# Fitting a helical minibinder to YvoF

The site on the putative acetyltransferase YvoF posed a mixed chemical problem: a binder had to cover hydrophobic helical side chains while accommodating the positive charges of nearby arginines and a lysine.

Target sequence: MRRVERHRTEPINSLWFWYKTVNPLRAVFNFIVIYTARFVPFLPLKNSMYRLTGMKVGKNVSIGLMAMFDIFFPELIEIGDNTIIGYNSTILAHEYMVKEWGKGKVVIGKDVTIGTNVTILPGVIIGNGSTVSACSLVNRDVPDYAFVGGIPIKPLK

Starting minibinder sequence: SKEEKRAFLEFLEVTLRAFMEAMEGHAAKVAAELAKVAAEAAAGGGSDKEKKDREEDAEMLERDMFVAMVFFEIVEELQVKTARALAKV

Here is the predicted structure of the unmutated complex.
Amino acid sequence: MRRVERHRTEPINSLWFWYKTVNPLRAVFNFIVIYTARFVPFLPLKNSMYRLTGMKVGKNVSIGLMAMFDIFFPELIEIGDNTIIGYNSTILAHEYMVKEWGKGKVVIGKDVTIGTNVTILPGVIIGNGSTVSACSLVNRDVPDYAFVGGIPIKPLK
Amino acid sequence: SKEEKRAFLEFLEVTLRAFMEAMEGHAAKVAAELAKVAAEAAAGGGSDKEKKDREEDAEMLERDMFVAMVFFEIVEELQVKTARALAKV
Repeated sequence: MRRVERHRTEPINSLWFWYKTVNPLRAVFNFIVIYTARFVPFLPLKNSMYRLTGMKVGKNVSIGLMAMFDIFFPELIEIGDNTIIGYNSTILAHEYMVKEWGKGKVVIGKDVTIGTNVTILPGVIIGNGSTVSACSLVNRDVPDYAFVGGIPIKPLK
Repeated sequence: SKEEKRAFLEFLEVTLRAFMEAMEGHAAKVAAELAKVAAEAAAGGGSDKEKKDREEDAEMLERDMFVAMVFFEIVEELQVKTARALAKV
């Protein structure tokens, strides 16, 4: 199960209240930094940009171009040392639905390989040394050293 | 209208000041970590690997500081321009 803290909203969909869930000025700042970092090819520089937003990025992390991270709660995202995040992958720490919104910490361990175009939902732990195949939806925890993939993820070997 | 422009500029000025304060806080945390690494290095000792690890930590923290300073300067320039525009309204 994903560890997501949930909050109900009414009478209109929860996204209309986004400015009450996060400081809107902080969200704009996070968006500018994270969106700009998507296009930075120099890995150490982009990692420092992510850390400026409060994201926890370990040593020797390689984040591919076009990767996108949660702009509301980047401080809830943690990426362990030596991990690779493939091109255009999306890591979310929040979700909005019609009747509620939620936030949940995402922990990606050390020595993890995240393929291209992977979507990671809030509130999951991806264990050390694991591999997530390209184009996967991570909707649950991934054990250490597991190889998973698919929509949603399943064990592959 | 002049009233709407003034209200927007006042909101922006408060916003940019809050950003600068947050970035100063982040930079202070990075500076404190860098001071710890420097103190550990001055105390000496350790294997070649431990010395290399401290050097890598310092390089990472120095890059974090550089990025924070660049963004602080950008926001500071915007804050100054906003204050000048507000004075003309």

The binder's first helix lay against target Leu25, Phe29 and Leu52, while its second met Val33, the stretch from Pro44 to Leu52, and Lys59. Each variant was made from and compared with the reference, meaning the best design up to that point. All structures and changes in binding were predicted by computation, and none was measured.

## 1. Phe71→Lys

Under Phe71→Lys, predicted affinity for the target fell sharply. On the binder's second helix, Phe71 had rested against target Val33, Met49 and Leu52, whereas the lysine variant could not be placed with confidence. Trading an aromatic ring for a charge among these nonpolar groups was probably costly.

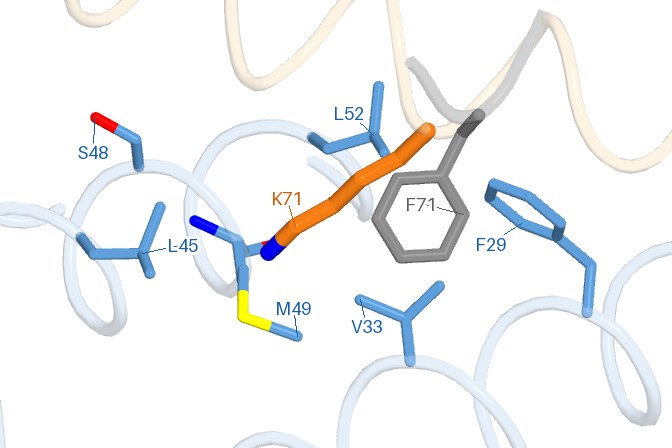
Phe71→Lys laid onto the earlier pose, with the old side chain gray, the new one orange and target residues, including Val33, Met49 and Leu52, blue. Here and below, any dashes link polar atoms that lie close in one sampled model; only those that persist from model to model count as bonds in the text.

## 2. Phe71→Glu

Following Phe71→Glu, the binder was predicted to bind far less tightly. The ring that had met target Val33, Met49 and Leu52 was again gone, and no reliable binding arrangement emerged. Since both signs of charge failed, the patch appeared to need a hydrophobic partner. Phe71 stayed.

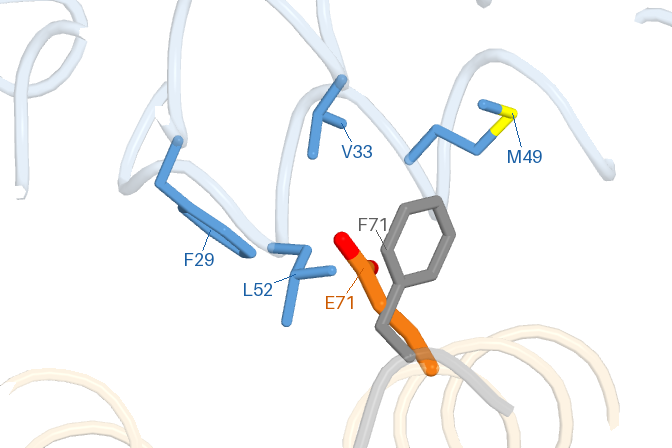
Phe71→Glu laid onto the earlier pose, beside target Phe29, Val33, Met49 and Leu52.

## 3. Phe19→Arg

In the Phe19→Arg variant, the modelled interaction was essentially unaffected. Arginine kept the contact that this first-helix position had made with target Phe29, although it brought a like charge near target Arg26. Its flat guanidinium group and long stem may have stood in for the ring. The reference did not change.

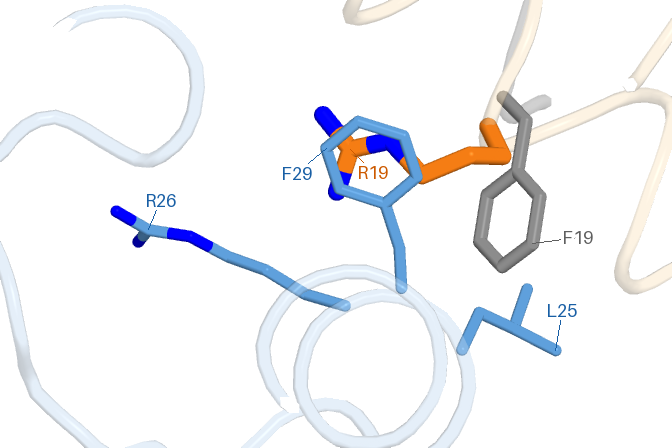
Phe19→Arg with target Leu25, Arg26 and Phe29.

## 4. Phe19→Trp

The binder was altered by Phe19→Trp, and its predicted grip tightened. Where phenylalanine had met only target Phe29, tryptophan also reached Val28 and Ile32 and hydrogen-bonded to the backbone of Leu25. The indole's broader face and NH donor plausibly explained the gain. Elsewhere, binder Ala22 gained contact with target Arg26, and binder His26 with target Arg51. This variant became the reference.

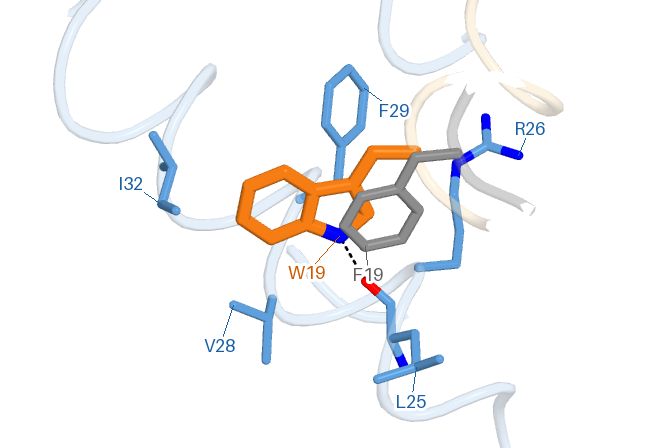
Phe19→Trp with target Leu25, Arg26, Val28, Phe29 and Ile32.

## 5. Val14→Lys

The prediction for Val14→Lys amounted to a neutral change. On the first helix, Val14 had only grazed target Leu25, and lysine found no lasting partner. Binder Ala22 lost its contact with target Arg26 at no evident cost. Position 14 seemed peripheral enough to tolerate a charge, and valine was retained.

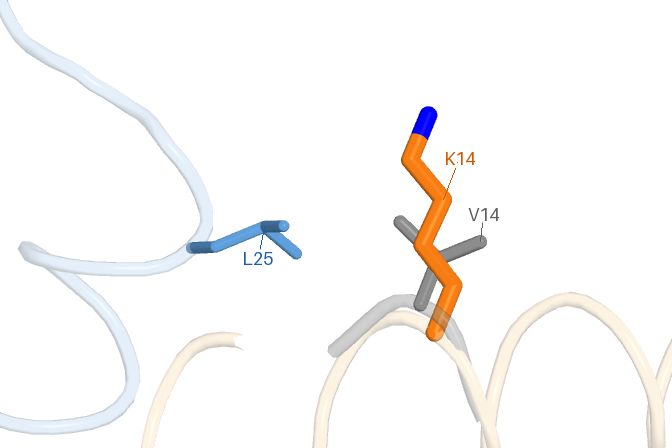
Val14→Lys near target Leu25.

## 6. His26→Arg

Computed binding strength for His26→Arg was lower than for the reference. The first-helix histidine had lain against target Arg51 and Leu52. Arginine kept the Leu52 contact and hydrogen-bonded to that residue's backbone, but lost the packing against Arg51 and approached the target's own Arg26. Repulsion may have outweighed the new bond, and histidine stayed.

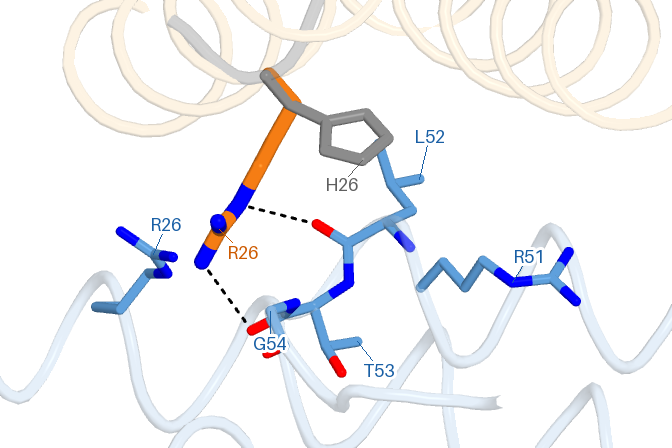
Binder His26→Arg with target Arg26, Arg51, Leu52, Thr53 and Gly54.

## 7. Trp19→Lys

Under Trp19→Lys, predicted affinity dropped steeply. Tryptophan had covered target Val28, Phe29 and Ile32 and bonded to the Leu25 backbone; with lysine, the binder's placement became uncertain. Charge alone was an unlikely explanation, because arginine had matched phenylalanine here. Lysine probably suffered from lacking the flat surface that the other three offered. Trp19 was kept.

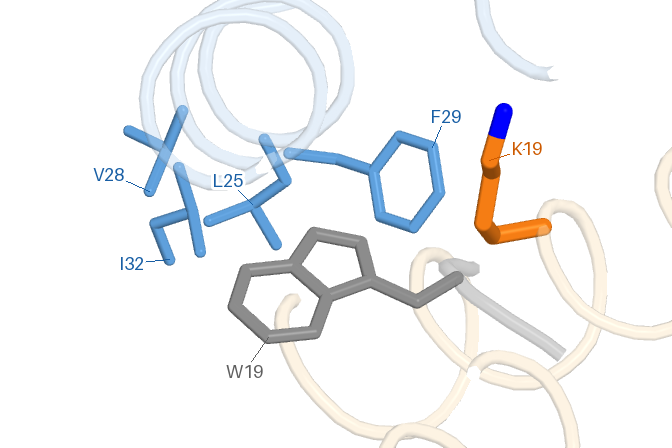
Trp19→Lys with target Leu25, Val28, Phe29 and Ile32.

## 8. Phe11→Leu

Following Phe11→Leu, the binder was expected to bind about as tightly as the reference. Phe11, on the first helix, had touched target Leu25, while the smaller leucine made no persistent contact. That interaction apparently contributed little, perhaps because binder Thr15 also met Leu25. The substitution was not carried forward.

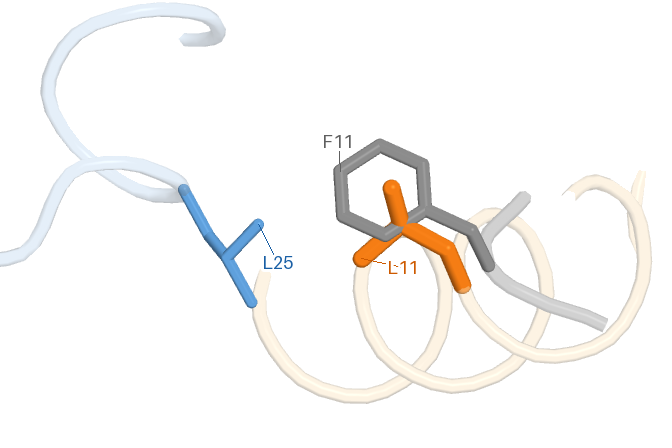
Phe11→Leu near target Leu25.

## 9. Met23→Ile

In the Met23→Ile variant, the modelled interaction was strongly favoured. Both side chains sat against target Phe29 from the first helix, and neighbouring binder Ala22 now touched that ring too. These contacts did not account for so large a gain, though the branched, less flexible isoleucine may have made a better-defined seat for the ring. Ile23 joined Trp19 in the reference.

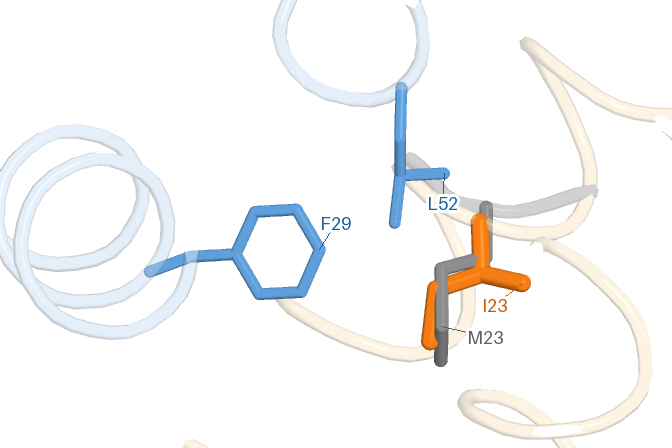
Met23→Ile with target Phe29 and Leu52.

## 10. His26→Lys

The binder was altered by His26→Lys, and its predicted grip loosened. In the current reference, histidine touched target Arg51 and Leu52 and hydrogen-bonded to the Arg51 backbone. Lysine preserved all of this, but packing was lost between binder Ala22 and target Phe29, and between binder Asp64 and target Ser48. Together with the arginine result, this suggested that a long, positive side chain suited these basic surroundings poorly. His26 remained.

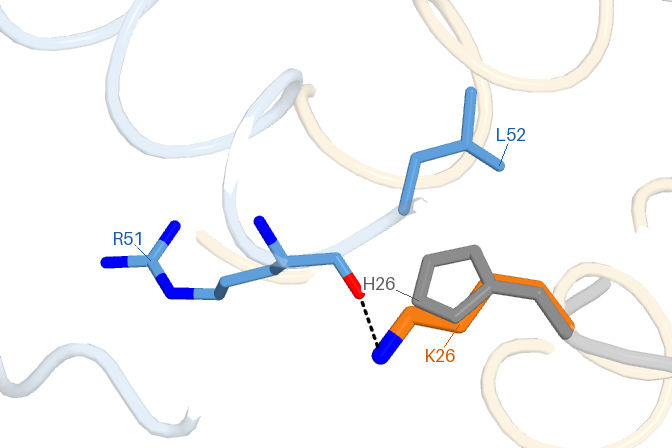
His26→Lys with target Arg51 and Leu52.

## 11. Thr15→Tyr

The prediction for Thr15→Tyr was a setback. On the first helix, threonine had contacted target Leu25. Tyrosine extended to target Val28 as well, while binder Phe11 lost its hold on Leu25. The large ring may have crowded this part of the interface, and Thr15 was retained.

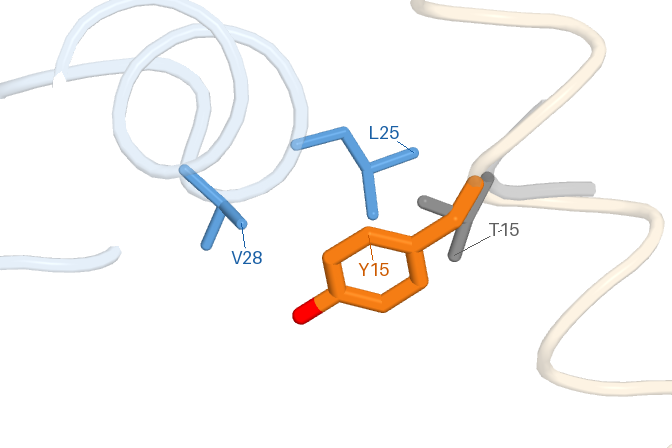
Thr15→Tyr with target Leu25 and Val28.

## 12. Ala22→Ile

Computed binding strength for Ala22→Ile was higher than for the reference. The partners of this first-helix position, target Arg26 and Phe29, did not change. Isoleucine presumably filled the space beside the arginine's aliphatic stem and the aromatic ring more fully than alanine's methyl group had. Ile22 was carried forward with Trp19 and Ile23.

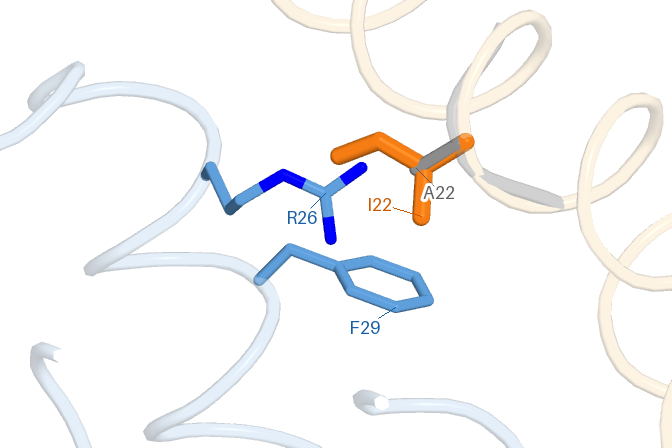
Ala22→Ile with target Arg26 and Phe29.

## 13. Thr15→Phe

Under Thr15→Phe, predicted affinity went down. Like tyrosine, phenylalanine kept threonine's contact with target Leu25 and added Val28, this time with no loss seen elsewhere. The contacts alone did not explain the decline, but the two results pointed to aromatic bulk more than to tyrosine's hydroxyl. Threonine stayed.

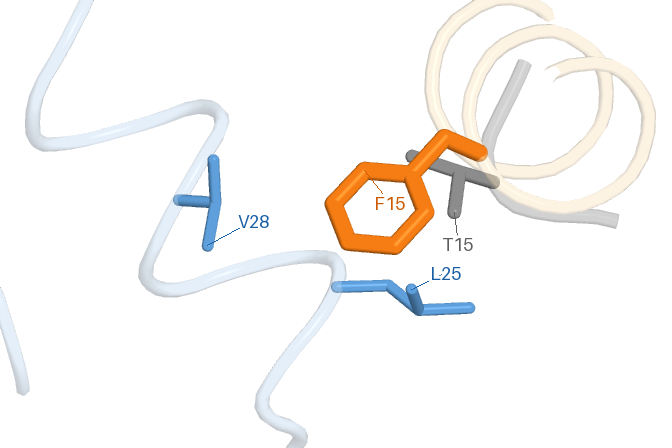
Thr15→Phe with target Leu25 and Val28.

## 14. Asp64→Met

Following Asp64→Met, the binder was predicted to bind much less tightly. From the second helix, aspartate had formed a hydrogen bond with target Ser48 and a salt bridge with target Arg51. Methionine touched both residues but made neither polar interaction, suggesting that nonpolar contact could not replace the carboxylate. Asp64 was kept.

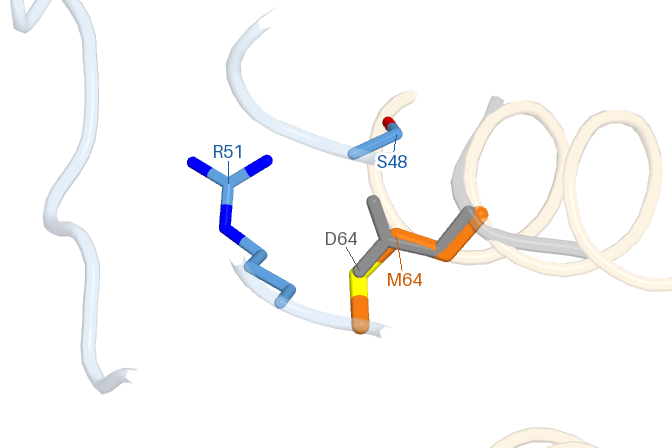
Asp64→Met with target Ser48 and Arg51.

## 15. Asp53→Arg

In the Asp53→Arg variant, the modelled interaction was about the same as in the reference. Aspartate and arginine alike only brushed target Lys59 from the second helix. The position was probably too loosely engaged for even a charge reversal to matter, and the reference stood.

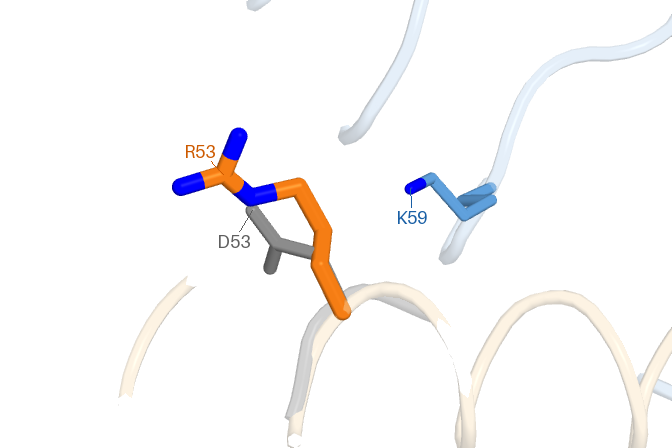
Asp53→Arg near target Lys59.

## The resulting design

The best design was variant 12, which combined Phe19→Trp, Met23→Ile and Ala22→Ile. It was predicted to bind far better than the starting minibinder, and its interface was modelled with confidence.

Final sequence: SKEEKRAFLEFLEVTLRAWMEIIEGHAAKVAAELAKVAAEAAAGGGSDKEKKDREEDAEMLERDMFVAMVFFEIVEELQVKTARALAKV

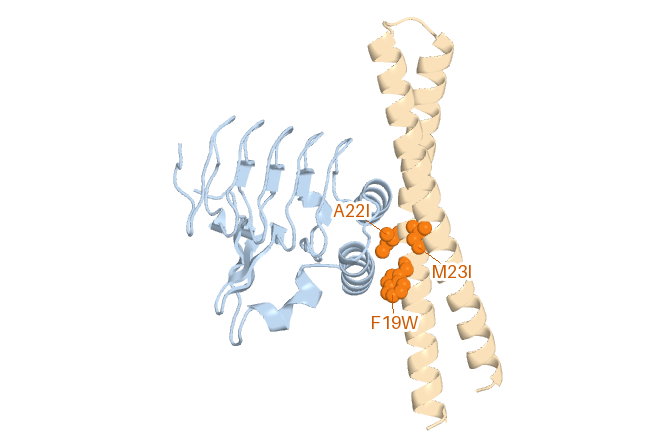
The whole final complex, with the target pale blue, the binder pale orange and the substituted side chains Trp19, Ile22 and Ile23 as orange spheres.

## What YvoF asked of a binder

The predictions favoured close hydrophobic packing around target Phe29. On the binder's first helix, this meant isoleucines at positions 22 and 23 and a tryptophan at 19, which supplied both a broad ring and a hydrogen bond to the target backbone. On the second helix, they favoured a nonpolar ring at 71 against target Val33, Met49 and Leu52, and a carboxylate at 64 facing target Ser48 and Arg51. Binder Asp57 also paired with target Lys59, although its contribution was not tested.

Predicted binding suffered with a charge at binder position 71, lysine at 19, methionine at 64, arginine or lysine in place of His26, and an aromatic ring in place of Thr15. Positions 11, 14 and 53 each tolerated the one substitution tried. Overall, the predictions favoured side chains matched to the local shape and charge over those that merely reached more of the target.